Mutating a nanobody against a thiamine-binding protein domain-containing protein

The site on this thiamine-binding protein domain-containing protein posed a mixed chemical problem. Acidic side chains and strand backbone, both costly to bury without polar partners, lay beside loops carrying phenylalanine, leucine and proline. A binder had to accommodate both kinds of surface. All structures and outcomes described here were computed, and none was confirmed by experiment.

Target sequence: MRLRVEFTTEPFDLDEAPPHALVAREVIEGAELDAVDVGPFGNTVEGGADSVLTAVDALLRKALDAGATRVSLQVNVIGEEEGG

Starting nanobody: QVQLVESGGGSVQAGGSLRLSCAASGRTSSIRDVAWFRQAPGKERENVAVIFLSLGITYYAESVKGRFTISRDNAKNTVYLQMNSLKPEDTAVYYCAAYARSGLSKRVRETREYWGQGTQVTVSS

Here is the predicted structure of the unmutated complex.
């Protein structure tokens, strides 16, 4: 089973990334994932379910600890042929 | 691969309303976020509002909270900015931006950005 997670951590700062955004990025960049896409607002990760859920657990704990006041995410099941 | 066209700009008196539209075409299924920015002459461009299409949440700059509403059409190819209680300081060129996933890659990728041409909003006192 493959998952896609789209998420954001708030508050936003386009001039200087907040500590929680840096920590969240660090978590997903260090994880064993098939795809990582980082934007100024939202982020997307894709991979096998175990890897994605492990990364999501770490991202939630570390982003909230680093000062995020809201973490929003959506988890979708995706097919094996989602590469493109 | 994504084209954005803004419309709905124009001139209004202070206290009036305008509704901007951002119509997307091309490979729109990868769009994750749509934002409105504005830029007044001689000033830096600033974010006004964001809609997170998959998350279903919105974000607003403090200067527009309670006056502006970002939304989308159920058809999902058009995002709106409803601007109420307009003030002269809202005068600017308004741009929509779309942030699209860049596709599968084993490497970390930056989200792709697409910009419209801008639409002028003028609020006279």
């Amino acid at each position: 089973m493959r998952l896609r997670v789209e998420f954001t951590t708030e508050p936003f700062d386009l001039d200087e990334a907040p500590p929680h955004a840096l920590v969240a990025r660090e978590v997903i960049e260090g994880a064993e994932l098939d795809a990582v896409d980082v934007g100024p607002f939202g982020n997307t990760v894709e991979g096998g379910a175990d890897s994605v859920l492990t990364a999501v657990d770490a991202l939630l704990r570390k982003a909230l600890d680093a000062g995020a006041t809201r973490v929003s995410l959506q988890v979708n099941v995706i097919g094996e042929e989602e590469g493109g | 691969q994504v084209q954005l066209v803004e419309s709905g700009g124009g001139s209004v008196q202070a206290g009036g309303s305008l509704r901007l539209s951002c119509a997307a075409s091309g490979r729109t299924s990868s769009i994750r976020d749509v934002a409105w920015f504005r830029q007044a002459p001689g000033k830096e461009r600033e974010n006004v509002a964001v809609i997170f299409l998959s998350l279903g949440i919105t974000y607003y700059a403090e200067s527009v909270k309670g006056r502006f509403t970002i939304s989308r059409d159920n058809a999902k190819n058009t995002v709106y900015l409803q601007m109420n209680s307009l003030k002269p300081e809202d005068t600017a060129v308004y741009y929509c931006a779309a942030y699209a996933r860049s596709g599968l890659s084993k490497r970390v990728r930056e989200t792709r950005e697409y910009w419209g041409q801008g639409t002028q909003v003028t609020v006279s006192s």

Residues were numbered sequentially along each chain, without an antibody numbering scheme. Each mutant was made from the best design so far, called the baseline, and compared with it.

The p.Thr58Glu/p.Arg109Leu mutant was predicted to leave the binder about as able to bind the target, and it was not kept. Binder position 58, in CDR2, had no steady contact with either side chain. In CDR3, Arg109 had made a backbone hydrogen bond with target Val36, whereas leucine only grazed target Val36 and Val38.

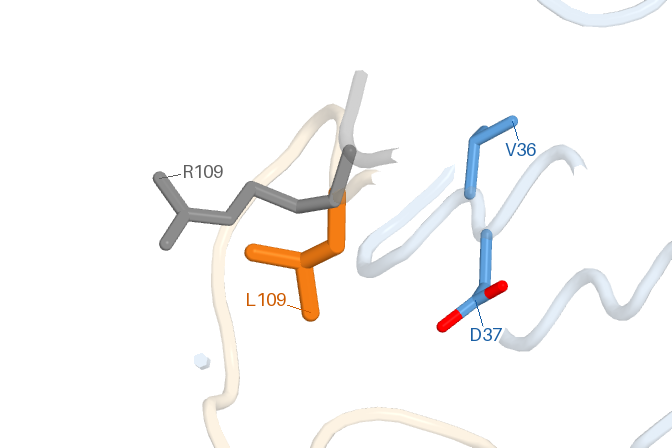
The p.Arg109Leu mutation, with the old side chain in gray, the new one in orange, and target Val36 and Asp37 in blue. Here and below, any dashes link polar atoms that lie close in one sampled model; the discussion ignores those that don't recur across predictions.

Built from the same baseline, p.Tyr59Gln/p.Val108Ala/p.Thr111Tyr was the weaker binder in the prediction. Gln59 still lay against target Phe12 and added Leu14, but Ala108 lost the packing on target Glu29. Tyr111 gave up threonine's hydrogen bonds to target Asp37 and the backbone of Val38 and Gly39. These CDR3 losses were a plausible cause, although no mutation was isolated.

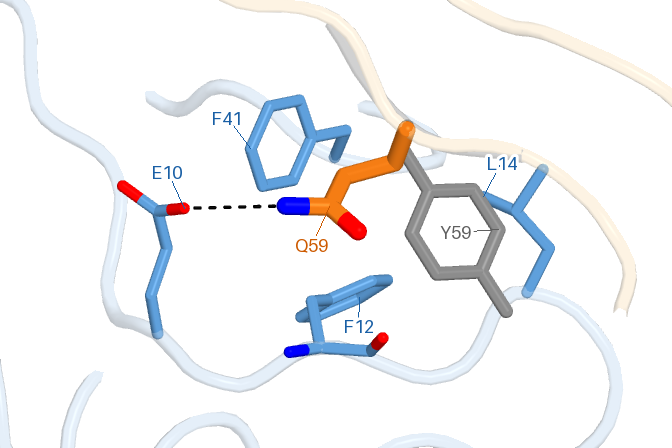
The p.Tyr59Gln mutation near target Glu10, Phe12, Leu14 and Phe41, with the old binder laid onto the new pose.

When p.Leu55Glu/p.Tyr99Lys/p.Ser105Ala was introduced, the computed verdict for binding was severe impairment. Leu55 in CDR2 had rested on target Thr8, Ser72, Leu73 and Gln74, while glutamate instead formed a salt bridge with target Arg70 in a shifted pose. Lys99 kept target Phe41 but lost Pro40, and Ala105 made only glancing contacts. Placing charges at packing positions probably cost more than the salt bridge returned.

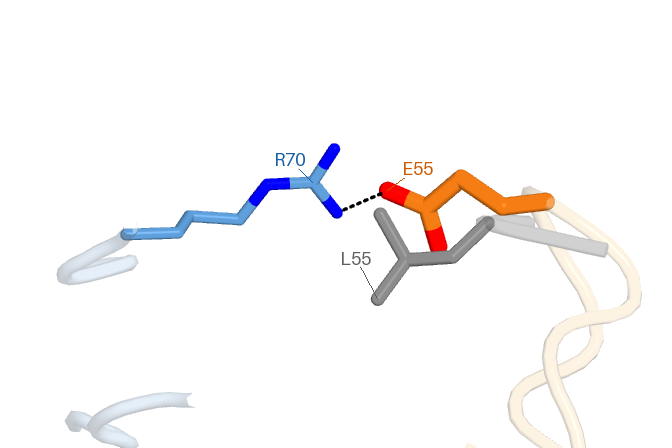
The p.Leu55Glu mutation and target Arg70, with the old binder laid onto the new pose.

The p.Leu104Trp/p.Glu110Leu pair, when placed in the baseline, shifted predicted binding unfavorably. Trp104 reached target Ala35, where leucine had had no steady partner, and position 110 lost its faint contact with target Asp37. These small CDR3 changes did not explain the decline.

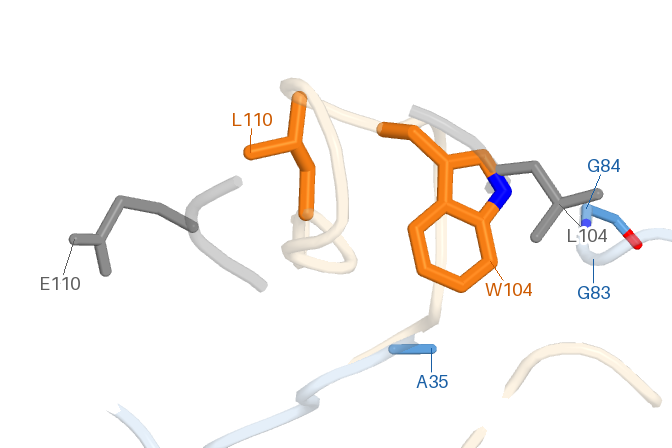
The p.Leu104Trp/p.Glu110Leu mutations near target Ala35, Gly83 and Gly84, with the old binder laid onto the new pose.

Swapping in p.Arg32Tyr/p.Leu55Ile left a much weaker predicted binder. Arg32 in CDR1 had formed a salt bridge with target Asp37 and hydrogen bonds to target Thr44 and the Gly42 backbone. Tyrosine, lacking the charge and flexible reach that suit this acidic patch, only skimmed the surface. Ile55 moved onto target Glu6 and Phe7, abandoning leucine's contacts, so either mutation could have contributed.

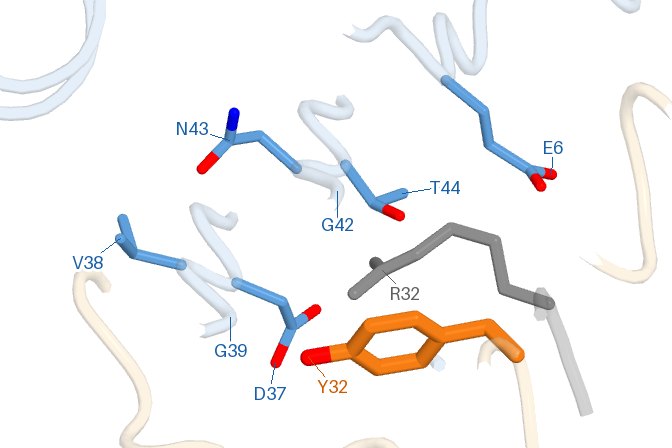
The p.Arg32Tyr mutation among target Glu6, Asp37, Gly42, Asn43 and Thr44.

As for p.Ser54Gly, it improved predicted affinity and became the baseline. This CDR2 position lost its side-chain hydrogen bond to target Glu6 but kept its backbone bond to target Gln74. The hydroxyl was evidently dispensable, and glycine may have let the loop settle more comfortably against the strands.

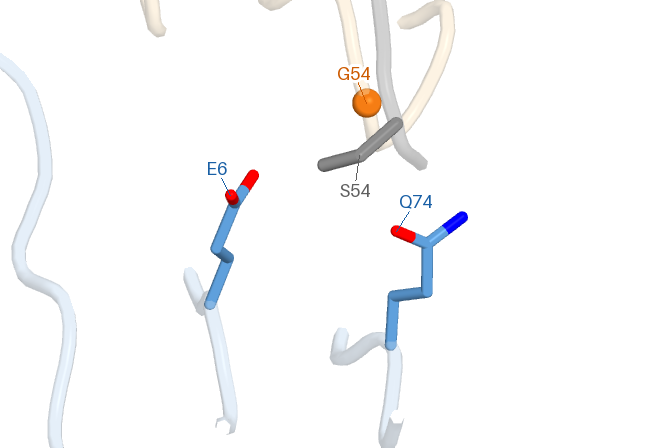
The p.Ser54Gly mutation beside target Glu6 and Gln74.

The p.Arg32Leu/p.Val50Thr/p.Tyr99Lys mutant was predicted to be far less able to bind. It could not be placed reliably on the target, so its contacts were unknown. In the baseline, Arg32 had hydrogen bonded to target Asp37, Gly42 and Thr44, Val50 had touched target Leu14 and Phe41, and Tyr99 had covered target Pro40 and Phe41. Polar and nonpolar pairings were probably disrupted together.

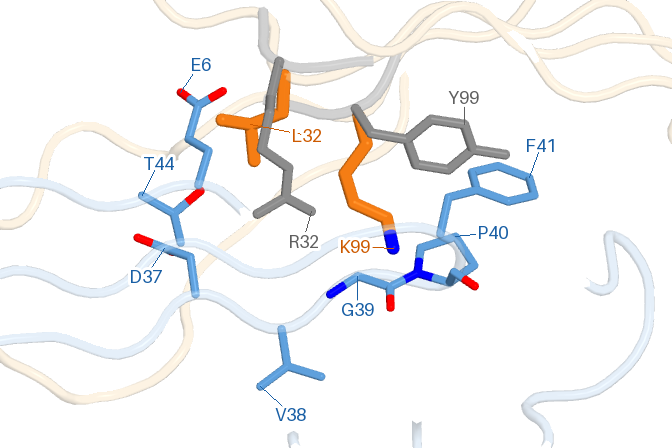
The p.Arg32Leu/p.Tyr99Lys mutations laid onto the earlier design's pose, near target Asp37, Pro40, Phe41 and Thr44.

Built from the baseline, p.Tyr99Lys/p.Ser102Ala/p.Arg109Tyr was by far the weaker predicted binder, again with no trustworthy placement. Besides the Tyr99 ring, it removed Arg109, which in this baseline formed a salt bridge with target Asp37 and paired with the backbone of Val36 and Val38. Ser102 had bonded to target Asp37 through its backbone. The separate costs could not be assigned.

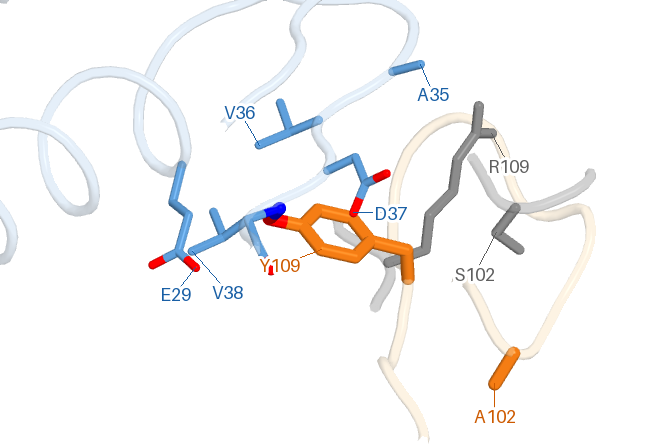
The p.Ser102Ala/p.Arg109Tyr mutations with target Glu29, Ala35, Val36, Asp37 and Val38.

When p.Phe52Leu/p.Ile57Leu/p.Glu110Ile was introduced, the computed verdict was improvement, and all three mutations were carried forward. Leu52 kept only target Thr8 from phenylalanine's wider footprint, while binder Asp33 gained packing on target Phe41. Positions 57 and 110 remained marginal contacts. Removing a negative charge near target Asp37 may have helped, as may easing crowding around Phe41, but neither idea was tested alone.

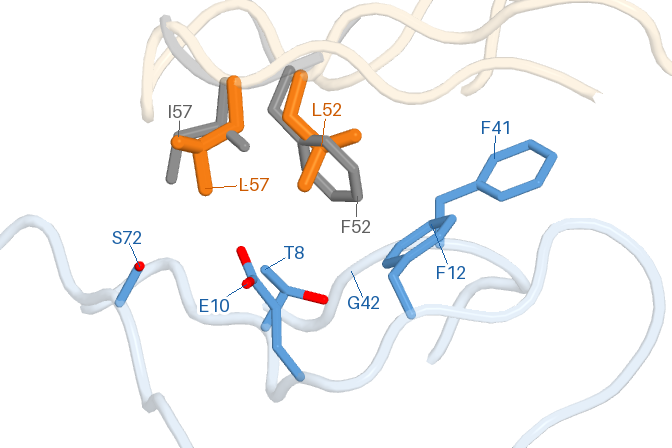
The p.Phe52Leu/p.Ile57Leu mutations near target Thr8, Glu10, Phe12, Phe41 and Ser72.

Placed in this new baseline, p.Tyr59Leu/p.Ile110His shifted modelled binding unfavorably. Leu59 lay against target Phe12 and Leu14 but could not replace tyrosine's hydrogen bond to target Glu10, and binder Val50 lost its hold on Phe12 and Leu14. His110 gained packing on target Val38, which apparently did not compensate.

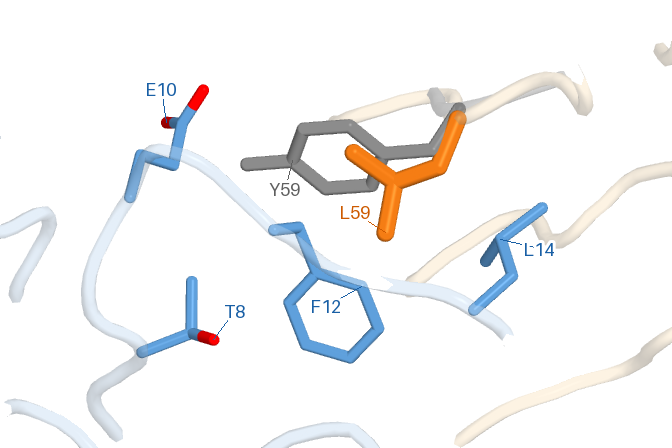
The p.Tyr59Leu mutation with target Thr8, Glu10, Phe12 and Leu14.

Swapping in p.Gly103Ser/p.Thr111Ala gave a stronger predicted binder, which became the baseline. Position 103 had no steady contact before or after. Ala111 lost threonine's side-chain hydrogen bonds, including that to target Asp37, but retained backbone pairing with target Val38. Elsewhere, binder Leu55, Arg101 and Val108 gained packing on target Glu6, Asp37 and Val36, respectively, while some other contacts lapsed. The benefit may have come from this resettling, though the contacts did not clearly explain it.

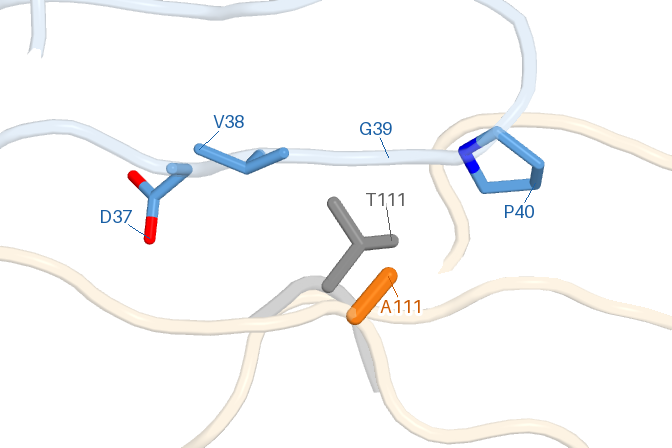
The p.Thr111Ala mutation beside target Asp37, Val38, Gly39 and Pro40.

As for p.Asp33Tyr/p.Leu55Tyr/p.Tyr59Ala, it greatly weakened predicted affinity. Tyr33 spread across the target loop from Gly39 to Gly42, where aspartate had touched only Phe41. However, Tyr55 retained only target Gln74 from leucine's broad contact, Ala59 lost target Glu10, and binder Gly54 lost its backbone bond. The larger ring at 55 may have unseated CDR2.

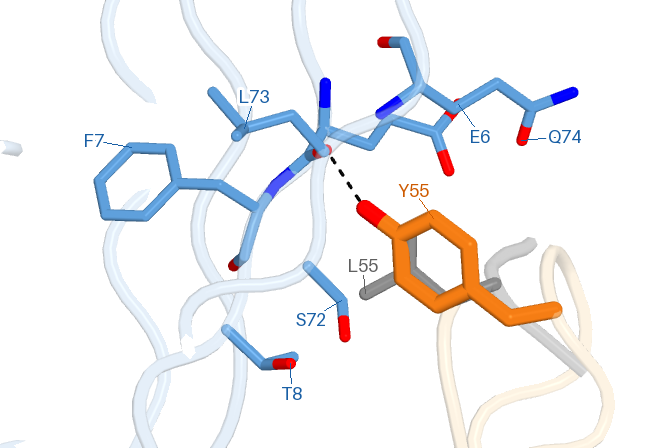
The p.Leu55Tyr mutation with target Glu6, Phe7, Thr8, Ser72, Leu73 and Gln74.

The single p.Arg109Leu mutant was predicted to be far less able to bind. Leucine preserved the backbone pairing with target Val36 and Val38 but lost the salt bridge to Asp37, and binder Arg107 and Ile110 lost packing nearby. The same mutation had been tolerated alongside p.Thr58Glu in the starting design, where Arg109 had no salt bridge. Its cost therefore seemed to depend on whether that charge pair had formed.

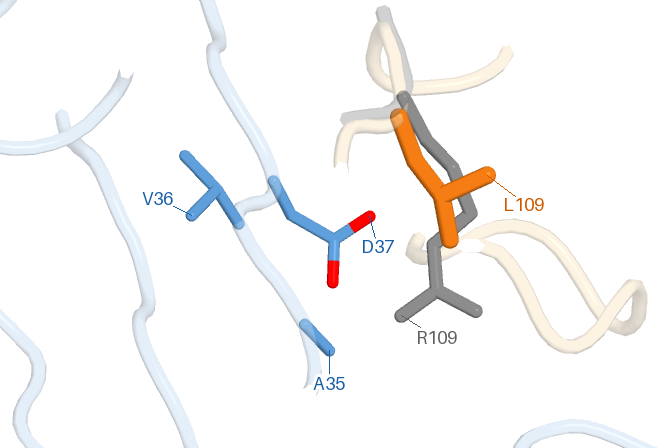
The p.Arg109Leu mutation beside target Ala35, Val36 and Asp37.

Built from the baseline, p.Arg32Tyr/p.Gly54Leu/p.Ile110Leu was a much weaker binder in the prediction. Tyr32 lost arginine's hydrogen bond to target Thr44. Leu54 kept the backbone bond to target Gln74 and added packing on Glu6, while Leu110 met target Val38 as isoleucine had. Losing arginine and pressing a nonpolar group against a carboxylate were both plausible penalties.

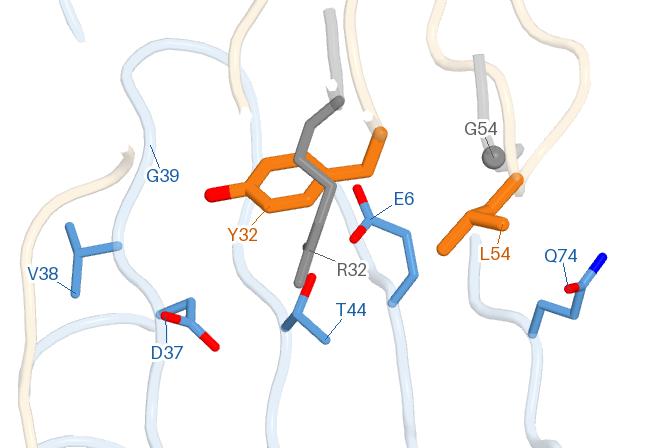
The p.Arg32Tyr/p.Gly54Leu mutations near target Glu6, Asp37, Thr44 and Gln74.

When p.Arg32Asn/p.Leu55Met was introduced, the computed verdict for binding was severe impairment. Methionine reproduced most of leucine's contacts, missing target Thr8, but the short Asn32 found no steady partner. Binder Asn47 and Val50 also came away from target Leu14. The pattern suggested that polarity alone could not stand in for arginine's length and charge, although methionine may have shared the cost.

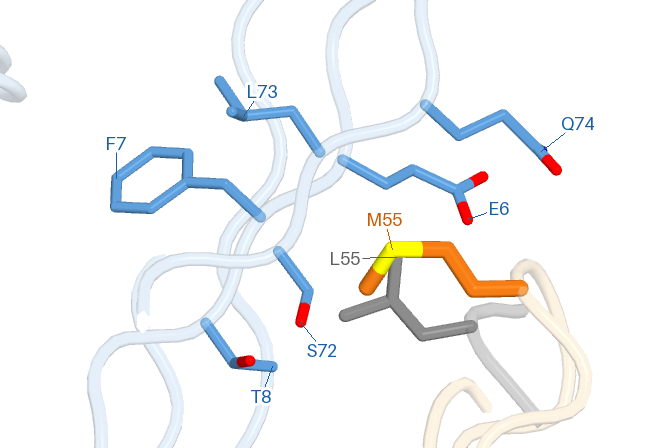
The p.Leu55Met mutation with target Glu6, Phe7, Thr8, Ser72, Leu73 and Gln74.

The p.Asp33Ala/p.Ile110Glu pair, when placed in the baseline, shifted predicted binding unfavorably. Ala33 merely brushed target Phe41, and Glu110 merely brushed target Val38, where both predecessors had packed. Binder Arg32 traded its bond to target Thr44 for a salt bridge with Glu6. Thinner packing and the return of a negative charge near an acidic strand were likely contributors.

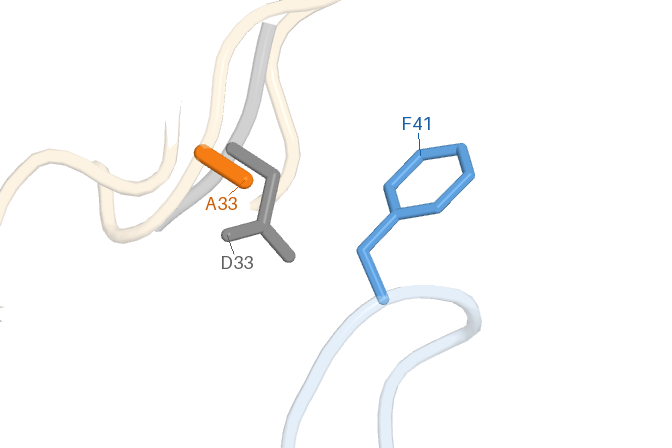
The p.Asp33Ala mutation beside target Phe41.

Swapping in p.Ala35Gly/p.Leu55Tyr/p.Arg109Leu left a far weaker predicted binder, with no dependable model of the complex. Binder Ala35 had only grazed target Phe41, whereas Leu55 had covered the target's strands and Arg109 had paired with target Asp37. The mutation at 109 had already been very costly alone and could have accounted for much of this result.

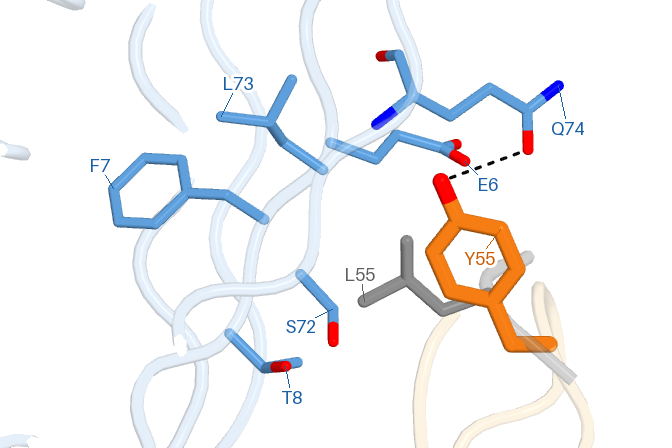
The p.Leu55Tyr mutation near target Glu6 to Thr8 and Ser72 to Gln74.

As for p.Gly54Leu/p.Arg101Ser/p.Arg109Phe, it sharply weakened expected affinity. Phe109 lay against target Asp37 without a salt bridge and lost the backbone pairing with Val38. Ser101 scarcely reached target Asp37, on which arginine had rested, and Leu54 again pressed on target Glu6. Stripping positive charge from around the aspartate probably left it poorly compensated.

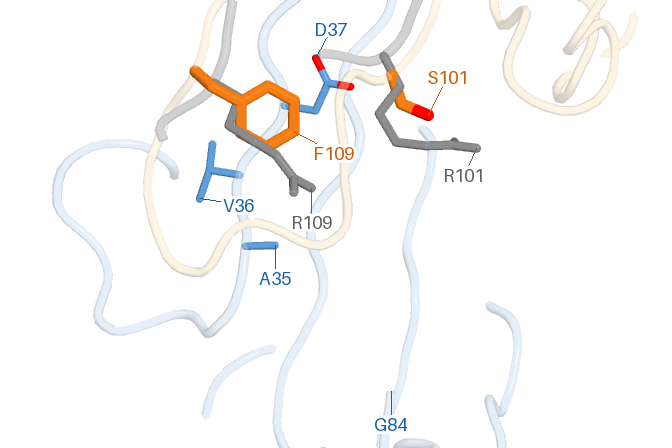
The p.Arg101Ser/p.Arg109Phe mutations with target Ala35, Val36, Asp37 and Gly84.

The p.Leu57Ile/p.Arg101Leu/p.Ala111Pro mutant was predicted to be far less able to bind. Position 57 stayed peripheral, and Leu101 still touched target Asp37 but offered no countercharge. Pro111 rested on target Val38 and Gly39 without alanine's backbone hydrogen bond to Val38. Proline has no amide hydrogen and restricts the backbone, so it may have disturbed the pairing of CDR3 with this strand.

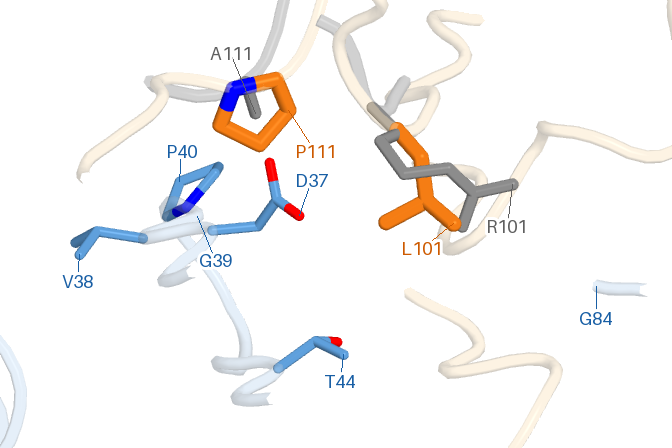
The p.Arg101Leu/p.Ala111Pro mutations near target Asp37, Val38, Gly39, Pro40 and Thr44.

The best design overall carried p.Phe52Leu/p.Ser54Gly/p.Ile57Leu/p.Gly103Ser/p.Glu110Ile/p.Thr111Ala. It was predicted to bind far better than the starting nanobody, and its interface was modelled with confidence.

Final sequence: QVQLVESGGGSVQAGGSLRLSCAASGRTSSIRDVAWFRQAPGKERENVAVILLGLGLTYYAESVKGRFTISRDNAKNTVYLQMNSLKPEDTAVYYCAAYARSSLSKRVRIAREYWGQGTQVTVSS

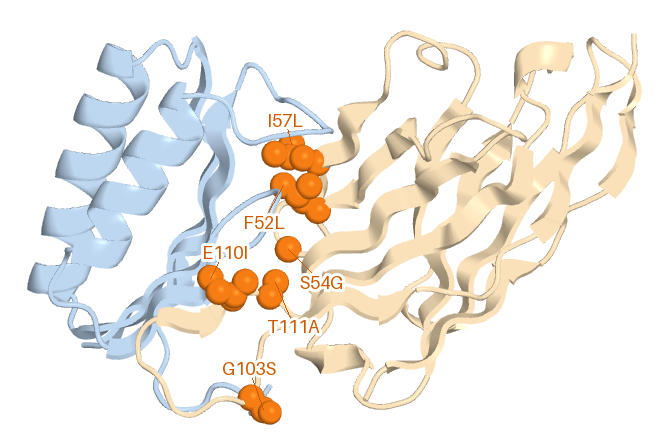
The whole final complex, with the target in pale blue, the binder in pale orange and the side chains that differ from the start as orange spheres.

Taken together, the predictions favored a binder whose CDR3 backbone, at positions 107, 109 and 111, paired with target Val36 and Val38, with arginines facing the acidic surface nearby. Arg109 opposite target Asp37 had the most direct support. Every mutant lacking Arg32 or Arg101 also fared far worse, though always with other mutations present. The preferred nonpolar contacts were Leu55 on the target strands around Phe7 and Leu73, Tyr99 on target Pro40 and Phe41, Val50 among target Phe12, Leu14 and Phe41, and Ile110 on target Val38. Tyr59 suited its mixed surroundings, offering a ring to target Phe12 and a hydrogen bond to Glu10.

The predictions also favored small residues, with glycine at 54 and, less certainly, alanine at 111. They disfavored mutants that removed the arginines engaged around target Asp37, put charge at 55 or 99, added bulk at 54 or 55, or placed tyrosine or proline at 111. A larger side chain with new contacts was no guarantee of better predicted binding.